# Shaping an antibody to a Halostella protein

The surface this antibody covers is mostly helical, mixing hydrophobic side chains with charged and polar ones. It belongs to the target, a DUF7344 domain-containing protein from Halostella, possibly shown as a single domain. All structures and binding effects here come from computation, not measurement.

Target sequence: MTVTVGDPNDVFCALSDARRRHVLYYLLEHDDASLDELADVISGWLTVGRGMTTTPHRRNRIRTDLHHVHLPMLADFGFLEYDWESHHVELRDLSDEIHKLLDESLSVERARTTETPSPLRSQGG

Starting antibody Fv: VH: DVQLQESGPGLVKPSQSLSLTCSVTGYSITSAPQWSWIRQFPGNKLEWMGYIFIDGETYFNPSLKSRFSITRDTSKNQFFLKLNSVTTEDTATYYCTRGDPKMQGFDFWGQGTSVTVSS VL: DIQLTQTTSSLSASLGDRVTISCRASQDIGFQLNWYQQKPDGTVKLLIYYAKFLHSGVPSRFTASGSGRDYSLAISNLEQEDIATYFCQQSYNNSYTFGGGTKLEIK

Predicted starting complex, target first:
């Protein structure tokens, strides 16, 4: 049975944690991912955005938290499907309203982390 | 109606192992992602001990990691606690609980079973 | 490790009163705080999840608020059935810790 995001309290709970937000940002871009890919995404966010060194132990802890907590939570809210046997994650069809909310949240998130006043957001090689 | 009930010995000698059973009725333990053991010491302090996840993986409070295990028997709709090398500091009331991923909390609790560790 | 402090361990009030129970975290926990009621017979119920939302079946005279490190549970129009010990619990880092509890007695 398809579950869709509809309860504002669920949206608040889902989006109040940066780890869950970064999972959703990645899936907005890529549509699906493996658990290990998402562990790498969160590890990368911690290294670049928070200045934290990601050790094998810390990465393993991030993976465990995603597997046991964050992915099941997001699935129960209706944001994604998580197959805990195969570790496959797939973004569900979200309403236009939820898409716009996530896009705006990502825009705010990127403005805080870059703090670079560039009109074109140069990617410079 | 979901109901959880703990069972096991009320008295255990130091250095032995404590084994407890949580029997779940009205709900399949394979339908929720997490099932936990929580204990309450004299003086009311609550300590989360660990959970077993739907795929059988476990995650434990680091203070108990080397002494504590959780297993399950899905055909009997039960999960189990084993705590090795007990001391009098393990005297507590033991609760089994269901974890809810949306709330990140424990929405159903057993009645608790009192365990005393003494010589 | 995230510590939760409930500075009031025991509190006495009259029927019909309003009381407030506090919980302070050792760091910002991002609303990831729940409240539980433990009756004298040992029965435990979840009251409030995620700092502010009533669990199903909980009377509306229970309310909660807070953010960052500071959280509170308020009980209005106290009834005899509210005699209990109240615990906060956090889940920020897949590490579930509880406050020390606040015992509520009705005069």
């Amino acid at each position: 049975m398809t579950v869709t995001v509809g309860d504002p309290n669920d949206v608040f709970c889902a989006l109040s944690d940066a780890r869950r937000r970064h999972v959703l940002y990645y899936l907005l871009e890529h549509d699906d991912a493996s658990l290990d890919e998402l562990a790498d995404v969160i590890s990368g966010w911690l290294t670049v955005g928070r200045g934290m060194t990601t050790t094998p132990h810390r990465r393993n802890r991030i993976r465990t938290d995603l597997h046991h907590v964050h992915l099941p939570m997001l699935a129960d809210f209706g944001f994604l499907e998580y197959d805990w046997e195969s570790h496959h994650v797939e973004l569900r069809d979200l309403s236009d309203e939820i898409h716009k909310l996530l896009d705006e949240s990502l825009s705010v998130e990127r403005a805080r982390t870059t703090e670079t006043p560039s009109p074109l957001r140069s990617q410079g090689g | 109606d979901v109901q959880l009930q703990e069972s096991g010995p009320g008295l255990v000698k130091p250095s032995q192992s404590l084994s407890l059973t949580c029997s779940v009725t009205g709900y399949s333990i394979t339908s929720a992602p997490q099932w936990s053991w929580i204990r309450q010491f004299p003086g009311n302090k609550l300590e989360w001990m660990g959970y077993i996840f739907i795929d059988g993986e476990t995650y434990f409070n680091p203070s108990l990691k080397s002494r504590f295990s959780i297993t399950r028997d899905t055909s009997k709709n039960q999960f189990f606690l084993k705590l090795n090398s007990v001391t009098t500091e393990d005297t507590a009331t033991y609760y089994c609980t269901r974890g809810d991923p949306k709330m990140q909390g424990f929405d159903f609790w057993g009645q608790g079973t009192s365990v005393t560790v003494s010589s | 490790d995230i510590q939760l402090t409930q500075t009031t361990s025991s509190l006495s009030a009259s029927l019909g009163d309003r009381v407030t129970i506090s919980c302070r975290a050792s760091q910002d926990i991002g609303f990831q705080l729940n409240w539980y009621q433990q009756k004298p017979d040992g029965t435990v119920k979840l009251l409030i999840y995620y700092a502010k939302f009533l669990h199903s079946g909980v009377p509306s005279r229970f309310t909660a608020s807070g953010s960052g490190r500071d959280y509170s549970l308020a009980i209005s129009n106290l009834e005899q059935e509210d005699i209990a010990t109240y615990f906060c619990q956090q889940s920020y880092n897949n590490s579930y810790t509880f406050g020390g509890g606040t015992k509520l007695e009705i005069k």

Binder residues are marked HC (heavy chain) or LC (light chain), and unmarked residues are the target's. Numbering is sequential along each chain, without an antibody scheme. The running best begins as the starting design.

## 1. HC Y59W and LC Y50F

What do HC Y59W and LC Y50F do to complex formation?

Prediction: It is disfavoured. Tryptophan at HC 59 packs against T64 and H68 but gives up the hydrogen bond to R61. Without its hydroxyl, LC 50 touches M73 but loses hydrogen bonds to S16, R20 and the C13 backbone. HC F53 also leaves H67 and P72. These losses may outweigh the gains, and neither mutation is kept.

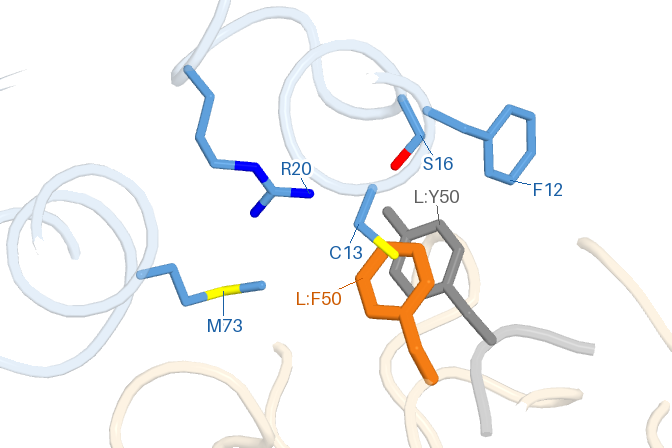
LC Y50F near target F12, C13, S16, R20 and M73, with the old side chain gray, the new orange and target residues blue. The close-ups each come from a single predicted structure, whose polar contacts are dashed; the text counts only contacts that most of the models share.

## 2. HC F53Q and LC F53L

Do HC F53Q and LC F53L leave the target more firmly bound in the model?

Prediction: No, far less firmly. In their respective CDR2 loops, HC F53 lies against H67, H68 and P72, and LC F53 against N9, F12 and C13. With both rings gone, no reliable pose emerges. Broad aromatic faces may suit these patches, though the two effects cannot be separated.

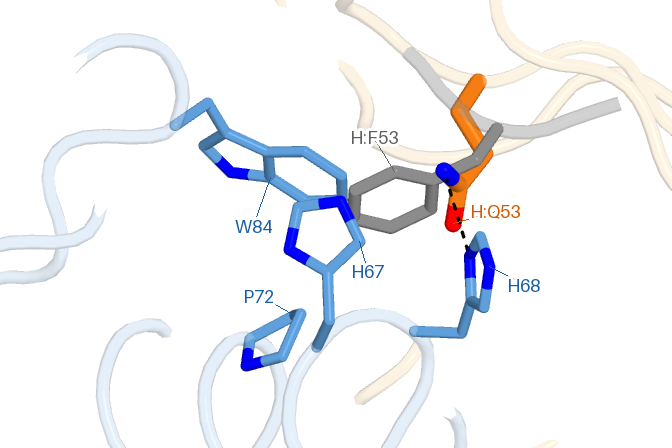
HC F53Q with target H67, H68, P72 and W84.

## 3. HC I54T and LC F53T

Would HC I54T with LC F53T likely compromise the binder's hold?

Prediction: Yes, probably severely. HC I54 packs against W84, while LC F53 covers the F12 patch. Threonine is smaller and more polar than either, so it plausibly buries less hydrophobic surface, but the variant cannot be placed with confidence.

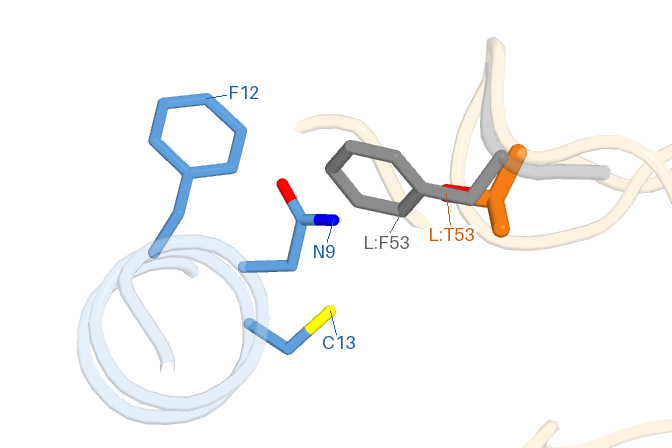
LC F53T with target N9, F12 and C13.

## 4. LC F31A and LC Y49D

Do LC F31A and LC Y49D push predicted affinity up or down?

Prediction: Sharply down. LC F31, in CDR1, rests on F12, and framework residue LC Y49 grazes C13. Alanine removes a ring and aspartate brings a charge near this hydrophobic patch. Either could be costly, and the resulting pose is too uncertain to inspect.

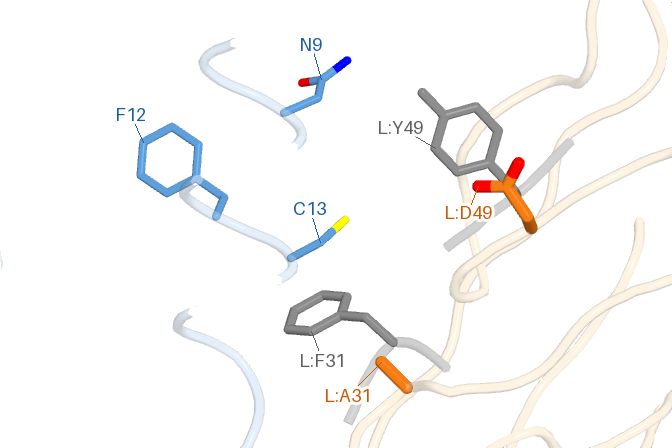
LC F31A and LC Y49D with target N9, F12 and C13.

## 5. HC Q34R and HC P101I

How does the HC Q34R, HC P101I variant compare with the running best in computed affinity?

Prediction: It comes out ahead. In CDR3, isoleucine at HC 101 keeps the contact with P72 and trades D76 for M73, a more natural hydrophobic partner. Arginine at HC 34 loses glutamine's hydrogen bond to the H68 backbone and only brushes H68 and V69. Better packing is a plausible cause, though neither mutation is tested alone. Both carry forward.

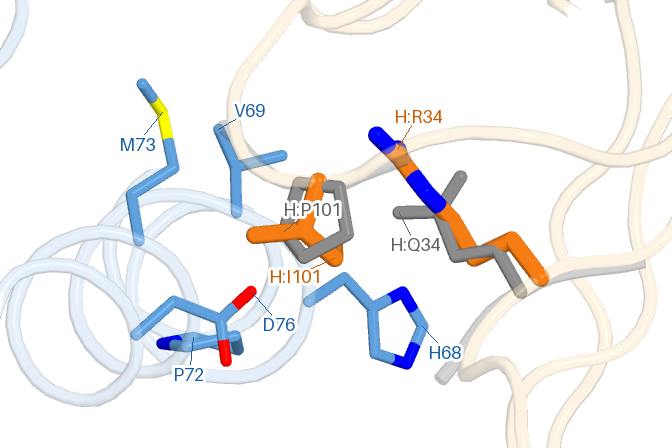
HC P101I and HC Q34R with target H68, V69, P72, M73 and D76.

## 6. HC Y51R and HC I54F

What effect do HC Y51R and HC I54F have on complex formation?

Prediction: It is essentially unaffected. Arginine at HC 51 gives up tyrosine's packing and hydrogen bond with H68, while phenylalanine at HC 54 still meets W84. Nearby contacts reshuffle, with HC D55 and HC E57 gaining hydrogen bonds to W84, which may offset the losses. The running best stands.

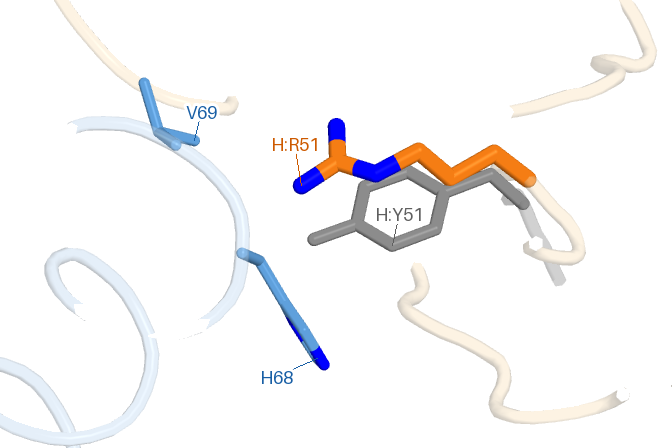
HC Y51R with target H68 and V69.

## 7. LC F53R and LC Y92L

Is the modelled binding firmer with LC F53R and LC Y92L?

Prediction: No, it is less firm. Arginine at LC 53 forms a salt bridge with D10 but leaves F12 and C13. In CDR3, leucine at LC 92 loses the backbone hydrogen bond and most packing with R19. Neighbouring hydrogen bonds to D17 and R20 also disappear. The new charge pair apparently cannot repay all this.

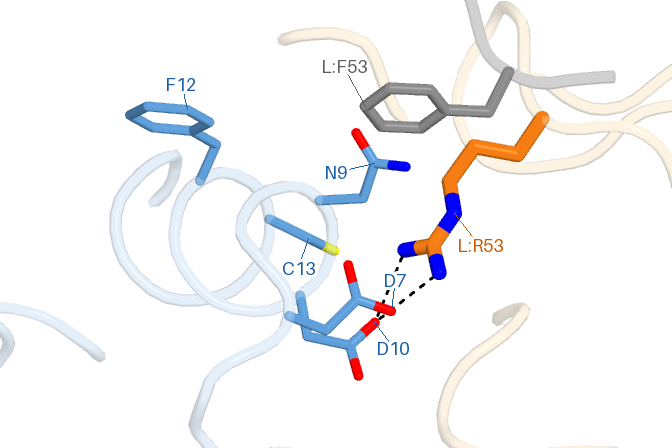
LC F53R with target D7, N9, D10, F12 and C13.

## 8. HC Q104K and LC G30R

Are HC Q104K and LC G30R likely to loosen the binder's grip?

Prediction: Yes, probably by a lot. HC Q104 packs against V69 and M73, and LC G30 skims S16. Neither replacement finds a lasting contact, and LC N93 and LC N94 lose contacts with R61 and V69. Long, charged side chains may fit poorly at one or both sites.

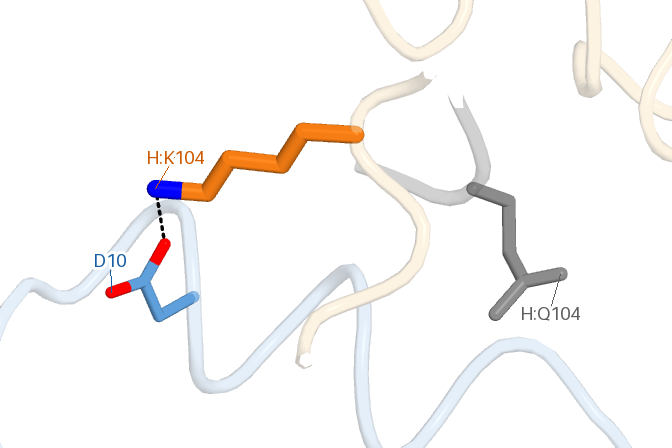
HC Q104K with target D10, the old binder laid onto the new pose.

## 9. HC D55V and LC Y92H

Which way do HC D55V and LC Y92H move computed affinity?

Prediction: Steeply down. Valine at HC 55 packs against W84 but cannot reproduce aspartate's hydrogen bond to H67, although HC E57 picks one up. Histidine at LC 92, like leucine earlier, scarcely reaches R19. Tyrosine may help position its own backbone for that hydrogen bond.

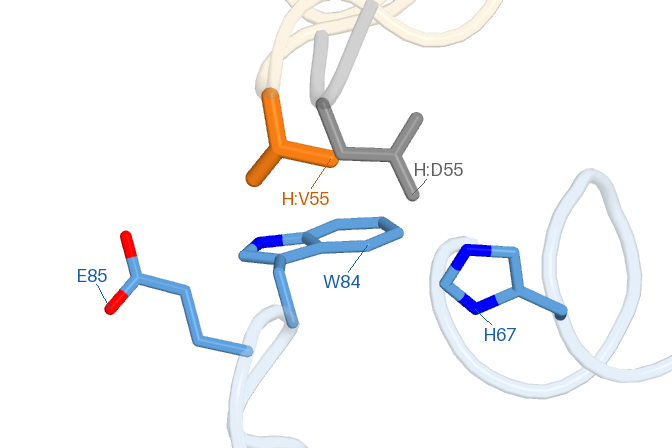
HC D55V with target H67, W84 and E85.

## 10. HC D55S and LC Y50Q

How does the HC D55S, LC Y50Q variant compare in predicted affinity?

Prediction: It falls short of the running best. Serine at HC 55 loses the H67 bond and settles on no other partner. Glutamine at LC 50 keeps C13 but loses F12 and R20. Packing on H67, H68 and T64 also thins. Polarity alone seems an inadequate substitute for shape at these sites.

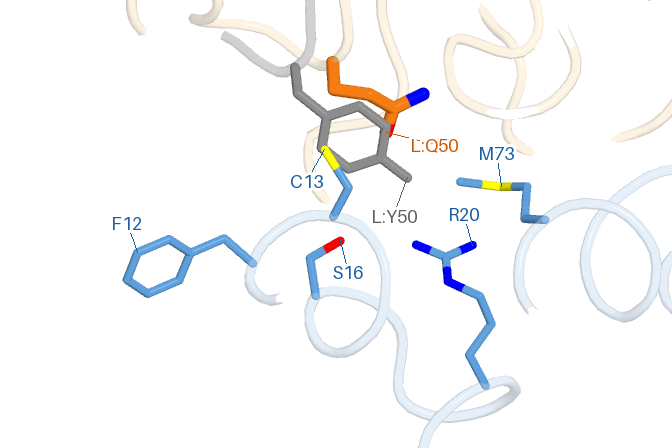
LC Y50Q with target F12, C13, S16, R20 and M73.

## 11. LC Y49W and LC Y50G

How do LC Y49W and LC Y50G affect complex formation?

Prediction: They disfavour it. Tryptophan at LC 49 turns a glancing contact with C13 into real packing, but glycine at LC 50 abandons F12, C13 and R20. LC CDR3 also loses contacts with R61 and V69. A bigger ring next door does not appear to replace the missing one.

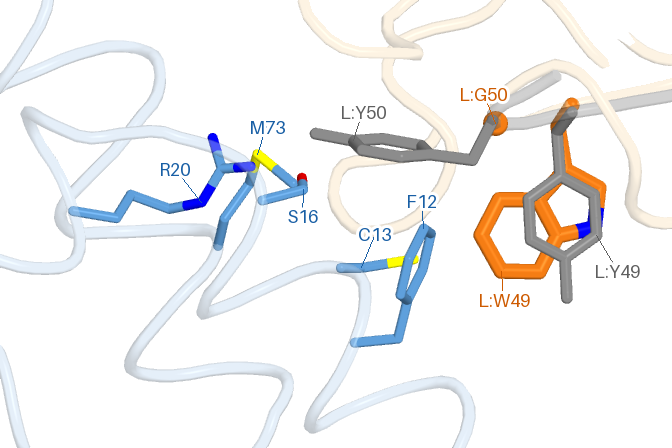
LC Y50G and LC Y49W with target F12, C13, S16, R20 and M73.

## 12. HC Y59W and LC Y50F

Made on the present running best, do HC Y59W and LC Y50F give firmer modelled binding?

Prediction: Yes, firmer. Tryptophan at HC 59 loses the hydrogen bond to R61 but keeps packing against R61 and T64. Phenylalanine at LC 50 retains C13 and exchanges F12 and R20 for M73.

This pair fares worse in variant 1, before HC R34 and HC I101 are present. Here LC Y50 has fewer hydrogen bonds to surrender, and HC F53 keeps its contacts, which may explain the reversal. Both mutations carry forward.

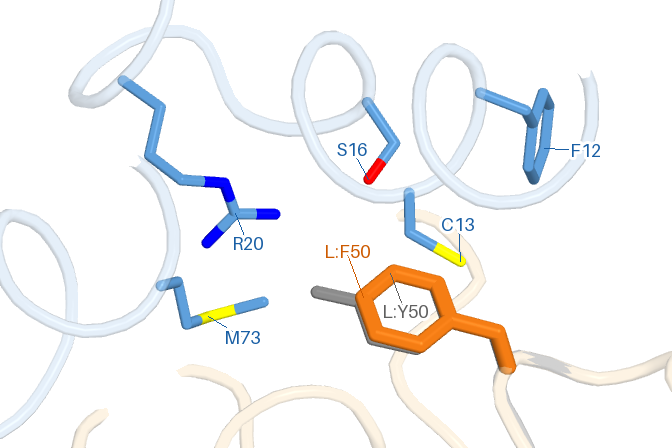
LC Y50F with target F12, C13, S16, R20 and M73.

## 13. HC G99L and LC S95M

Would HC G99L and LC S95M likely weaken the hold on the target?

Prediction: Unlikely, as it probably tightens. Neither original CDR3 residue has a steady target contact. Leucine still has none, methionine only grazes R61, and LC N94 regains a hydrogen bond to D65. The contacts explain little, though the larger side chains might brace the loops. Both are kept.

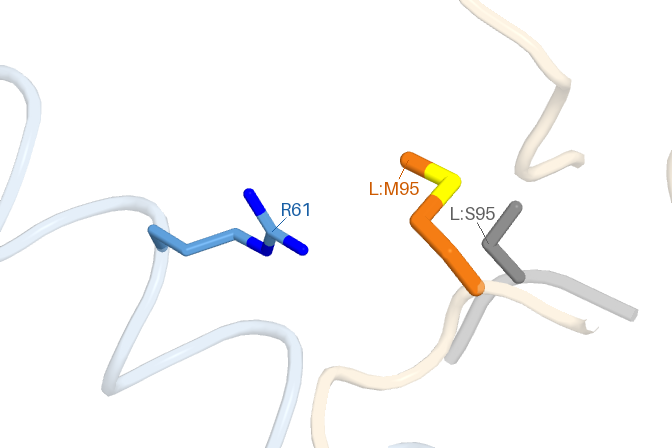
LC S95M with target R61.

## 14. HC D55I and HC W59Q

Do HC D55I and HC W59Q raise or lower expected affinity?

Prediction: They lower it. Isoleucine at HC 55 loses H67 and W84, while glutamine at HC 59 leaves R61 and T64 and merely brushes H68. Despite some new contacts nearby, HC F53 slips off H67 and P72, suggesting a poorer fit across HC CDR2.

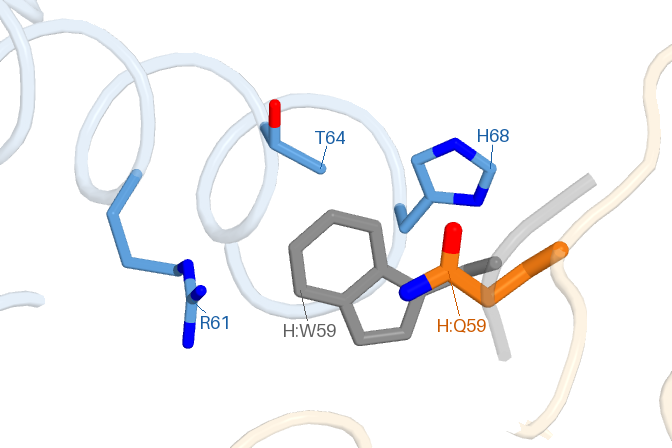
HC W59Q with target R61, T64 and H68.

## 15. HC R34Y and HC K102L

Where does the HC R34Y, HC K102L variant stand in predicted affinity?

Prediction: Far below the running best, with no dependable pose. HC R34 only grazes H68 and V69, whereas HC K102 forms a salt bridge with D10 and packs against D76 and F77. Losing that charge is a plausible cause, but tyrosine's bulk could also contribute.

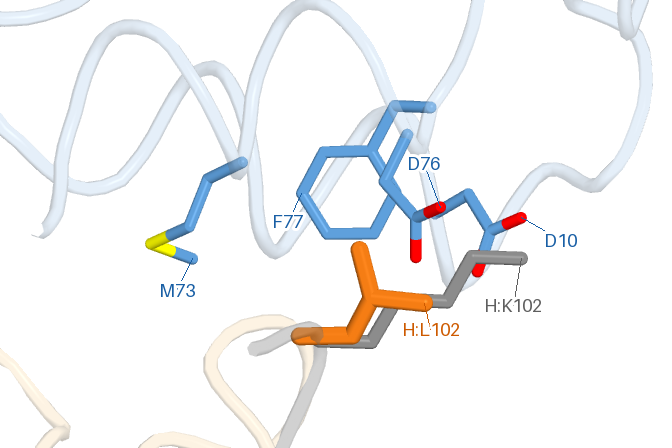
HC K102L with target D10, M73, D76 and F77, the variant laid onto the earlier design's pose.

## What does this target want from a binder?

The overall best is variant 13, predicted to bind far better than the start, with a confidently modelled interface. It carries HC Q34R, HC Y59W, HC G99L, HC P101I, LC Y50F and LC S95M.

Final design: VH: DVQLQESGPGLVKPSQSLSLTCSVTGYSITSAPRWSWIRQFPGNKLEWMGYIFIDGETWFNPSLKSRFSITRDTSKNQFFLKLNSVTTEDTATYYCTRLDIKMQGFDFWGQGTSVTVSS VL: DIQLTQTTSSLSASLGDRVTISCRASQDIGFQLNWYQQKPDGTVKLLIYFAKFLHSGVPSRFTASGSGRDYSLAISNLEQEDIATYFCQQSYNNMYTFGGGTKLEIK

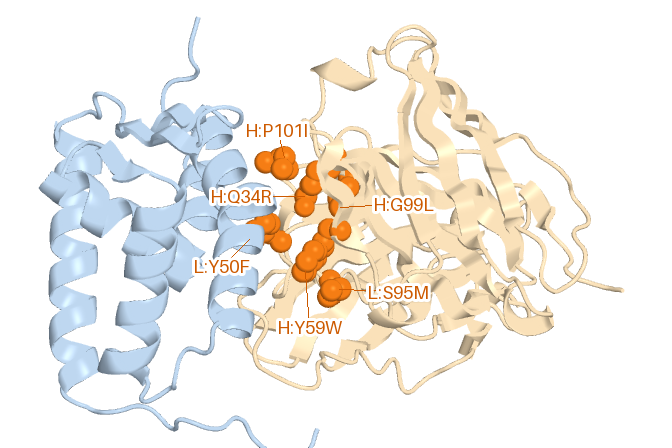
The whole final complex, with the target pale blue, the binder pale orange and side chains that differ from the start as orange spheres.

The predictions favour aromatic rings at LC 31, LC 50 and LC 53 around F12 and C13, at HC 53 over H67, H68 and P72, and at HC 59 against R61 and T64. They also favour sizeable hydrophobic side chains at HC 101, beside P72 and M73, and at HC 54, beside W84.

Among polar contacts, they favour keeping HC D55 for H67, HC K102 for D10 and LC Y92 for R19, along with uncharged HC Q104 against M73. They argue against shrinking the interface rings or replacing their packing with charge.

Because every variant pairs two mutations, these preferences remain inferences, and the same pair can help or hurt depending on the rest of the binder.